# Reshaping a minibinder against an ASCH domain protein

The starting design is a 73-residue minibinder modelled against an ASCH domain-containing protein from Bacilli.

Target sequence: MTSEVEQYWQTFIKEQNLSPERQPAEIYSFGNTVQMANELAVLVISSQKTATTLAIDLYEPNEHVPQAGDYNIILDGQGKPAAITKTMSCKIIAYNKVSADHAYLEGEGDRTLDYWRAVHEPFFTAEYAELNRTFEPTIPCLCEQFMVVKS

Starting design: QFDFFYSSNRTLIRRLRKMMRKLAKKPISFEEYEKEAKELIEKVKKKYGFFAEDLEELFKEFVKEYKEAEKEQ

This is the structural model for those sequences.
Amino acid sequence: MTSEVEQYWQTFIKEQNLSPERQPAEIYSFGNTVQMANELAVLVISSQKTATTLAIDLYEPNEHVPQAGDYNIILDGQGKPAAITKTMSCKIIAYNKVSADHAYLEGEGDRTLDYWRAVHEPFFTAEYAELNRTFEPTIPCLCEQFMVVKS
Amino acid sequence: QFDFFYSSNRTLIRRLRKMMRKLAKKPISFEEYEKEAKELIEKVKKKYGFFAEDLEELFKEFVKEYKEAEKEQ
């Protein structure tokens, strides 16, 4: 955690009267380029993006799994703190049963299910293949919904 | 290689951990392991450009995993 991210978190801790020992669950950026990370951070700040999707089947037992009540720090494309989110729900849903409503909450592109699938199928295919596994439309996805609590 | 598409860097970081965990379990010297860890972190830093202090902590985590795998051998 950089000193800027740490100060951002400590300010939030004080504002919310949370335990001084409380840590953010995860610190991360969305997207795979500087430009995308900046754009998606703006969508988070504006509450247009309130969901994300993870291939939960690929997690190992010692890895953090998102859960309701988690606070996360979202970084921009320069690695600076842009927002704090609170995870509101996590549901395991098969990839091919992810709804248009969830795709809309992800807030990306034209916010359609078709766009969501076009982005996520290549991504999950590559992630599974890296572990010598085959992507299938039935893979379990952790559908995380969150809200911005500081920006 | 590192030409993978992802929706957030939490997935990239998880993949990096898996790669280095596998390497730590192979017959590899610490010097070779440390070189691979540094090269991996530098490639990620250059290619994606938005990692920060987390990469230093990630490196410390990689060293810790090597030490744990060494104890198991």

The binder's N-terminal loop lies along the target's Y28 to N32 segment. Its first helix presents R10, R14, R15 and K18 to a surface rich in glutamate, while F50, in a later binder loop, rests on target S29, N32, T33 and G77.

All structures and binding effects here are model predictions, and experiments might show something different. Each mutant is compared with the parent sequence, meaning the best design so far.

## The N-terminal loop and the start of helix 1

The loop replacement S8F ranks worse than the starting design. In the parent sequence, this small serine sits against target Y28 and F30. The mutant has no reliable modelled pose, so one can only infer that the ring is hard to accommodate in this arrangement of the loop.

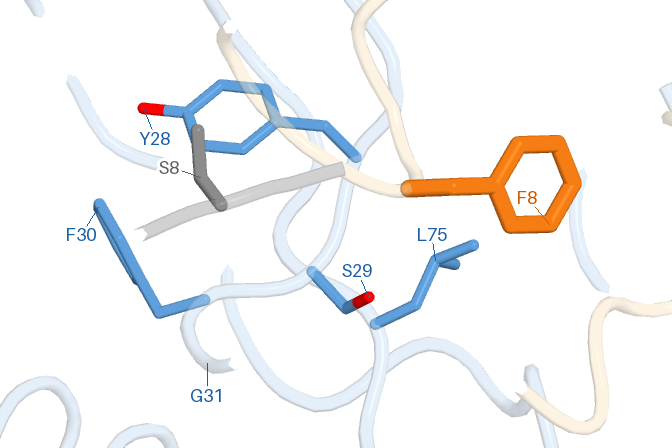
S8F laid onto the earlier pose near target Y28, S29, F30, G31 and L75, with the old side chain gray, the new one orange and target residues blue. In every panel, a dashed line is a polar contact in that particular model; a bond that most other predictions lack is treated as absent in the text.

Predicted affinity falls with S7Y/N9H/F50L. Binder S7 and N9 normally form backbone hydrogen bonds with target G31 and S29, respectively, and F50 covers neighboring surface. All three loop positions change together and the model cannot place the mutant with confidence, so no single replacement can be blamed.

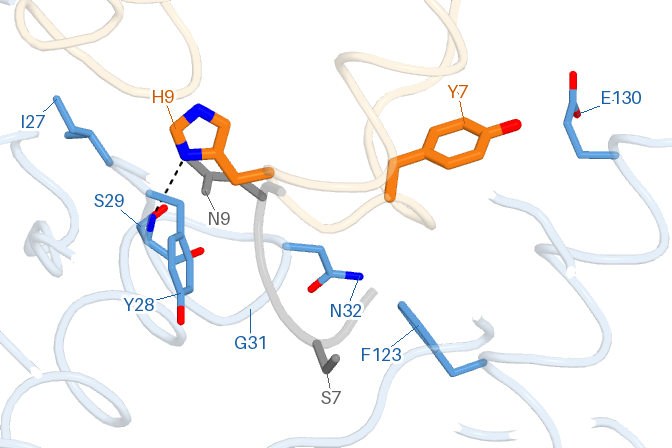
N9H and S7Y, with target residues including Y28, S29, G31 and N32.

R10P, in helix 1, is computed to be unfavorable. The arginine forms salt bridges with target E26 and E144, hydrogen-bonds to Y28 and lies against L54. Proline offers neither that charge nor that reach, and it restricts the backbone, which may explain why no dependable pose emerges. The starting design remains the parent sequence.

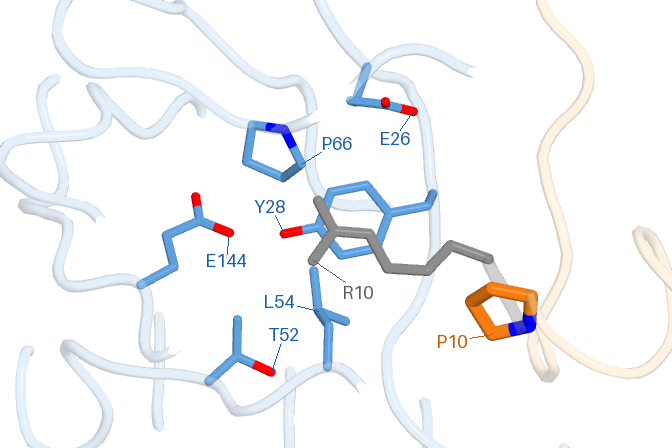
R10P, with target E26, Y28, L54 and E144.

## Helix 1 and the acidic surface

F2I/R15L is predicted to improve binding and becomes the parent sequence. Binder position 2, in the loop, has no lasting target contact as either residue. In helix 1, R15 pairs with target E130, whereas L15 gives up that salt bridge, stays against E127 and reaches L131. A nonpolar neighbor plausibly suits leucine, though neither replacement is tested alone.

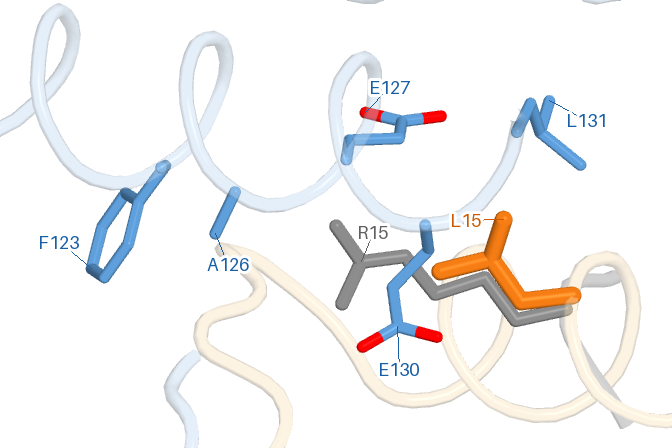
R15L, with target F123, A126, E127, E130 and L131.

With K18R, further along the helix, predicted affinity rises, and the replacement is kept. Both residues form salt bridges with target E60 and E63 and a hydrogen bond to the L58 backbone, but arginine leans on E63 instead of L131. Binder R14 also gains a hydrogen bond to target Y59 and a salt bridge with E63, while losing its bond to L58. The benefit may lie in this rearranged polar network.

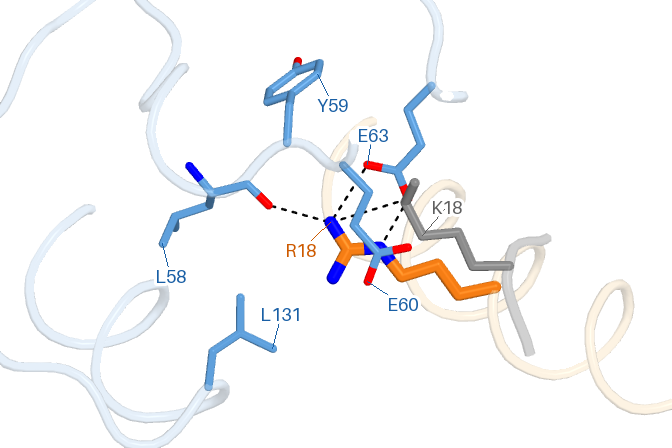
K18R, with the old binder laid onto the new pose, near target L58, Y59, E60, E63 and L131.

## The loops and their helical neighbors

D3N/S8F/F50Q ranks far worse. Of these binder loop residues, only S8 has a steady contact in the current parent sequence, with target F30. As with S8F alone, the pose becomes uncertain, and the contacts do not explain why the drop is so large.

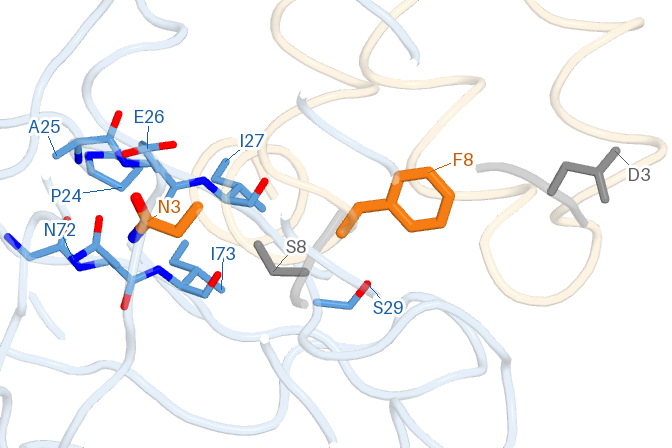
S8F and D3N laid onto the earlier pose, with target residues including E26, I27, S29 and N72.

Y6F/R18F/G49A leaves predicted affinity about the same and is not adopted. Binder position 6 stays against target N32 without its hydroxyl, and loop position 49 remains out of contact. F18 abandons the salt bridges with target E60 and E63 to lie on L131. The pose shifts, adding contacts such as binder F5 with target A126, so new nonpolar packing may offset the lost charge pairs.

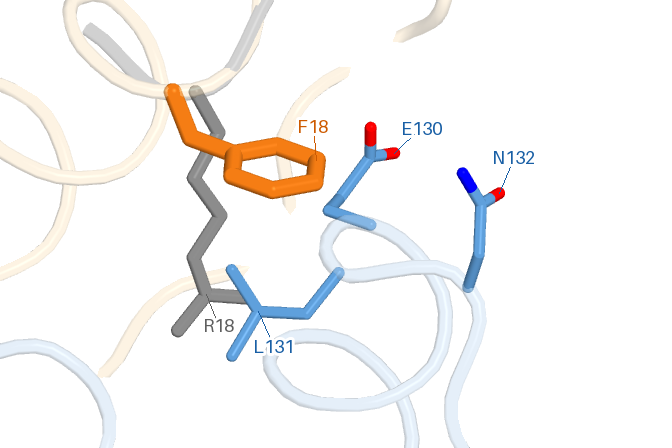
R18F, with the old binder laid onto the new pose, near target E130, L131 and N132.

The calculation favors S7L/S8F/D54V, which becomes the parent sequence. In a shifted pose, binder L7 lies on target A126 and E127, and F8 meets G31, H120 and F123. The backbone hydrogen bond to target G31 passes from binder position 7 to N9. In helix 3, V54 rests on target G79, where aspartate only grazed L75. Since S8F alone ranks worse in the starting design, the ring probably depends on its neighbors or on the new pose.

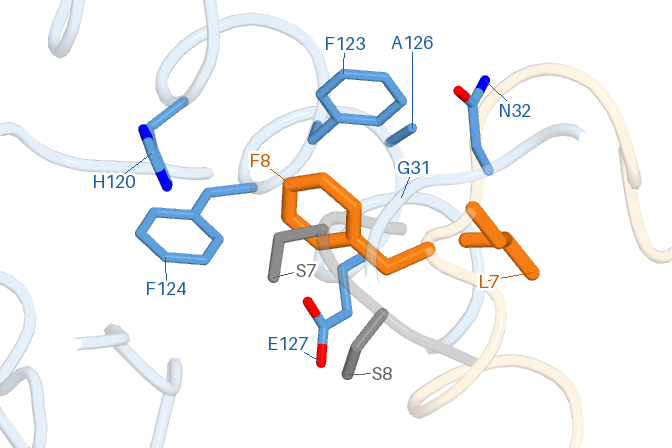
S8F and S7L, with target residues including G31, H120, F123, A126 and E127.

Y6G is computed to be favorable and is carried forward. Tyrosine and glycine alike only brush target F123 and A126, so the contacts do not account for the gain. Glycine may let the rearranged binder loop settle more easily.

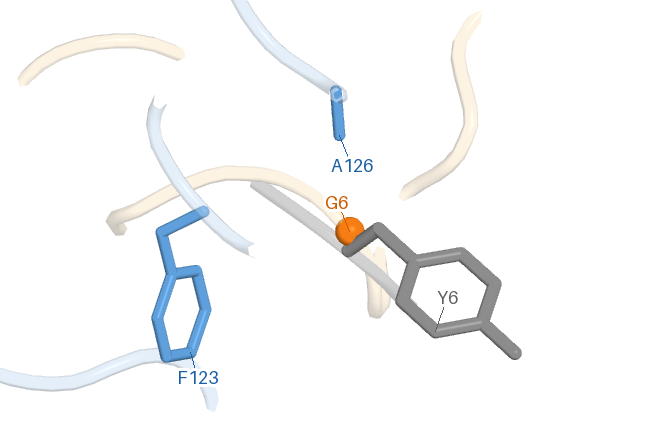
Y6G, with target F123 and A126.

Predicted affinity falls sharply with T11A/F50Q/F51L. In helix 1, alanine cannot keep the hydrogen bond from T11 to target E127. In the later loop, L51 loses the contact that F51 makes with target Q78, while position 50 has no steady partner before or after. The pose also moves, taking binder L7 off target A126 and E127. This mutant cannot separate the three effects.

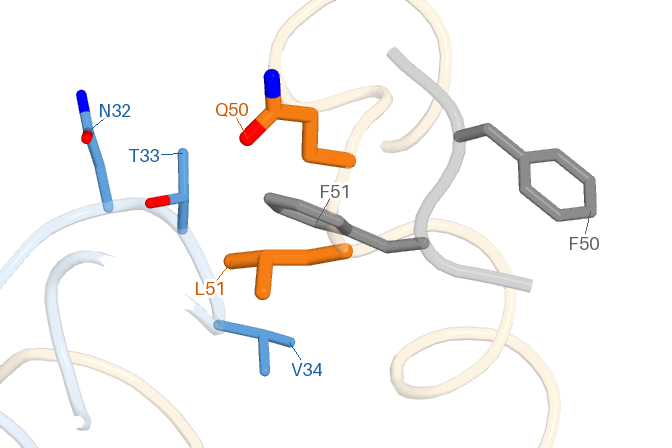
F51L and F50Q, with the old binder laid onto the new pose, near target N32, T33 and V34.

Q1G/K22H/G49P ranks better, and all three replacements enter the parent sequence. Binder position 1 still only skims target E130, and P49 makes no lasting contact. In helix 1, H22 hydrogen-bonds to target E60 in place of the lysine's salt bridge. The pose shifts, bringing binder F5 onto target F123 and moving L7 to T33 and V34. Proline may help by stiffening its loop, but its contribution is not isolated.

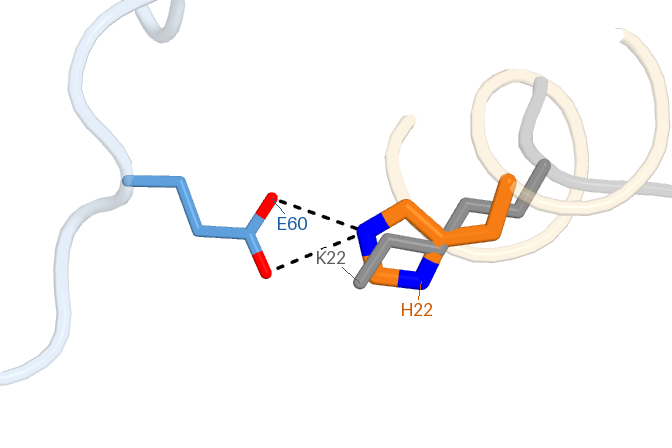
K22H, with target E60.

## The loop before helix 3 and the contacts around it

F50Q alone is computed to be roughly neutral, so phenylalanine stays. The ring now touches target V34 and Q78, while glutamine keeps only Q78. This parent sequence apparently does not need an aromatic residue at position 50.

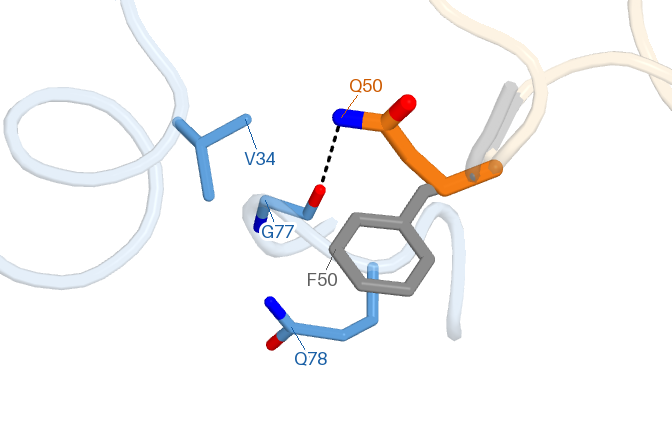
F50Q, with target V34, G77 and Q78.

D3N/N9A, in the N-terminal loop, is strongly disfavored by the calculation. Binder D3 has no steady partner, but N9 hydrogen-bonds to the backbone of target G31, and alanine has no polar side chain to offer. That loss is a plausible cause, although the mutant's pose is unreliable and D3N may contribute.

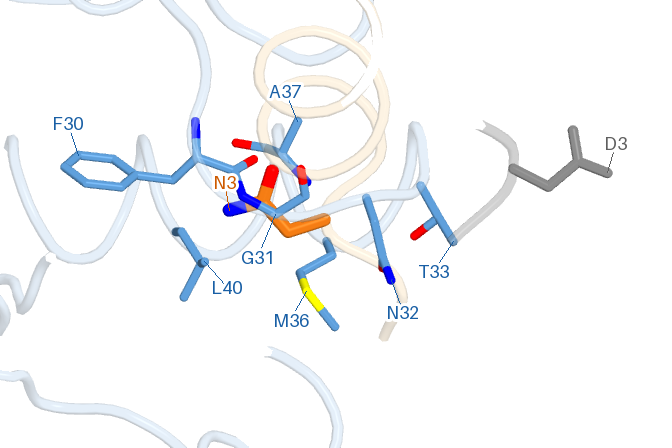
D3N laid onto the earlier pose, with target residues including F30, G31, N32 and T33.

On its own, T11A is predicted to impair binding. Threonine sits against target E127 and hydrogen-bonds to it, whereas alanine only grazes E127 and F123. Binder F5 also leaves target F123, and R14 loses its hydrogen bond to target Y59. The hydroxyl seems to help seat helix 1.

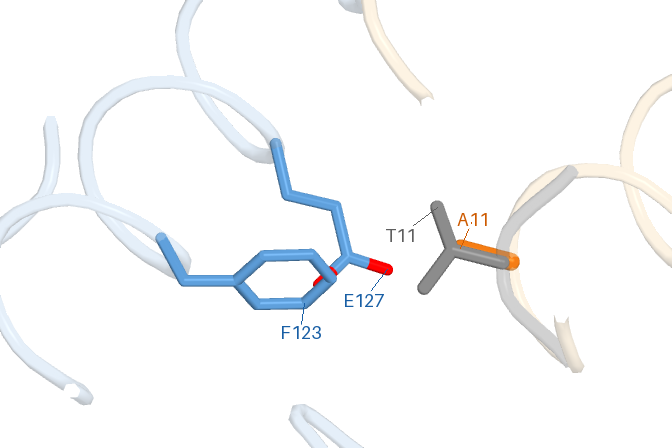
T11A, with target F123 and E127.

T11A/E57D ranks worse than the parent sequence. The hydrogen bond to target E127 is again missing. In helix 3, binder E57 reaches target M1 and T2, but the shorter aspartate reaches only M1. Because T11A is unfavorable by itself, this result says little about E57D.

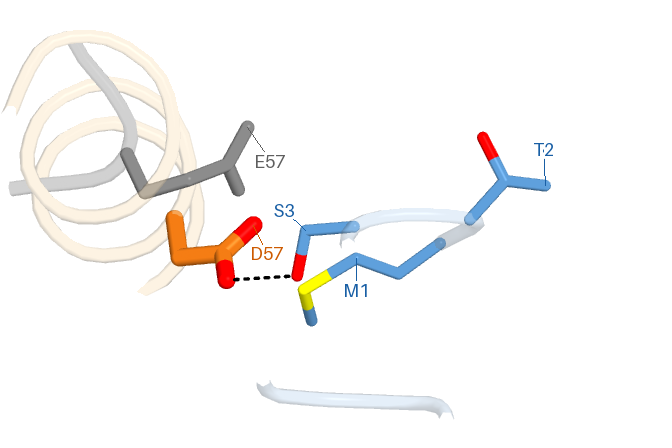
E57D, with target M1, T2 and S3.

G6Q/F50L/V54M is predicted to impair binding severely. Binder Q6 and M54 lose the faint contacts of their predecessors, while L50 leaves target V34 and only brushes Q78. Binder F51 also slips off target G77. Larger side chains at positions 6 and 54 may disturb the fit, but the contacts do not identify a single cause.

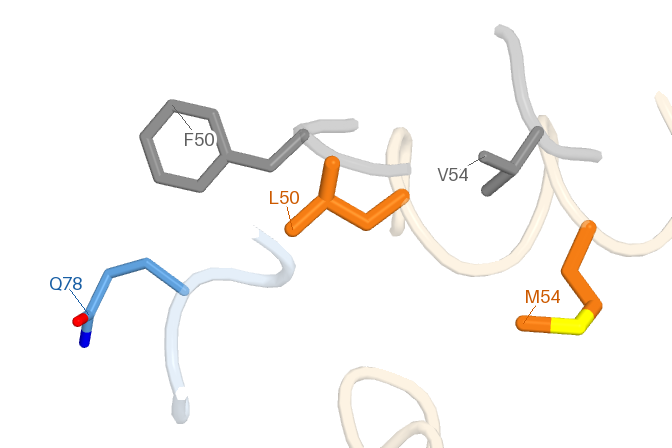
F50L and V54M, with the old binder laid onto the new pose, near target Q78.

Predicted affinity falls with F51L, and the parent sequence is retained. Binder F51 lies across target S29, G77 and G79, whereas leucine finds no steady contact. Binder L7 also moves from target T33 and V34 to A126 and E127. A flat ring probably covers the backbone exposed by these glycines better than a branched side chain does.

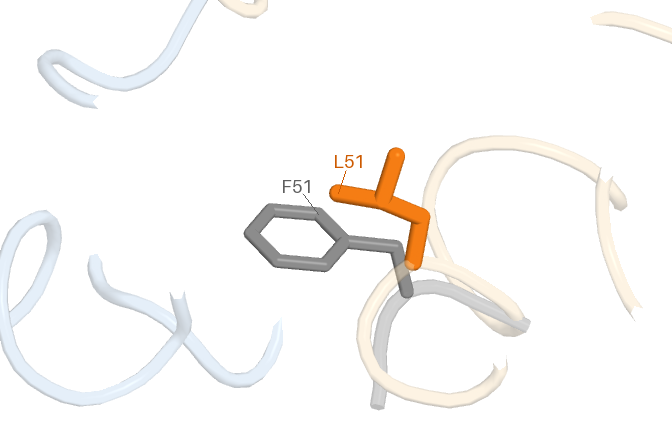
F51L, with the old binder laid onto the new pose and no target residue close enough to be drawn.

## What this target wants from a binder

The best design carries Q1G/F2I/Y6G/S7L/S8F/R15L/K18R/K22H/G49P/D54V. It ranks far better than the starting design, and its interface is predicted with confidence.

Final design: GIDFFGLFNRTLIRLLRRMMRHLAKKPISFEEYEKEAKELIEKVKKKYPFFAEVLEELFKEFVKEYKEAEKEQ

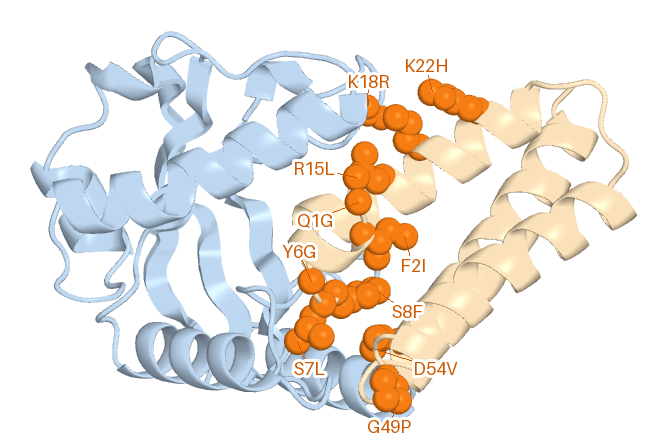
The final complex, with the target pale blue, the binder pale orange and side chains that differ from the start shown as orange spheres.

The predictions favor a helix that answers the target's glutamates with positive charge and hydrogen bonds. Binder R10 pairs with target E26 and E144, and T11 offers its hydroxyl to E127. Binder R14, R18 and R21 engage the region of target E60 and E63, although R14 and R21 are never varied. Arginine ranks above lysine at position 18, where phenylalanine is also tolerated in one combination.

In the loops, the predictions favor nonpolar packing alongside hydrogen bonds to the target backbone. Binder F5 covers target F123 and A126, L7 lies on N32 to V34, and F8 ends up against L75 with its backbone bonded to S29. Binder N9 bonds to target G31. Glycine is favored at position 6 and an aromatic ring at 51, while position 50 also accepts glutamine.

The calculation argues against proline at binder position 10, alanine at 11, leucine at 51 and S8F alone in the starting loop. Both mutants that replace N9 also rank worse, though always with other replacements present, so keeping that asparagine is the cautious choice.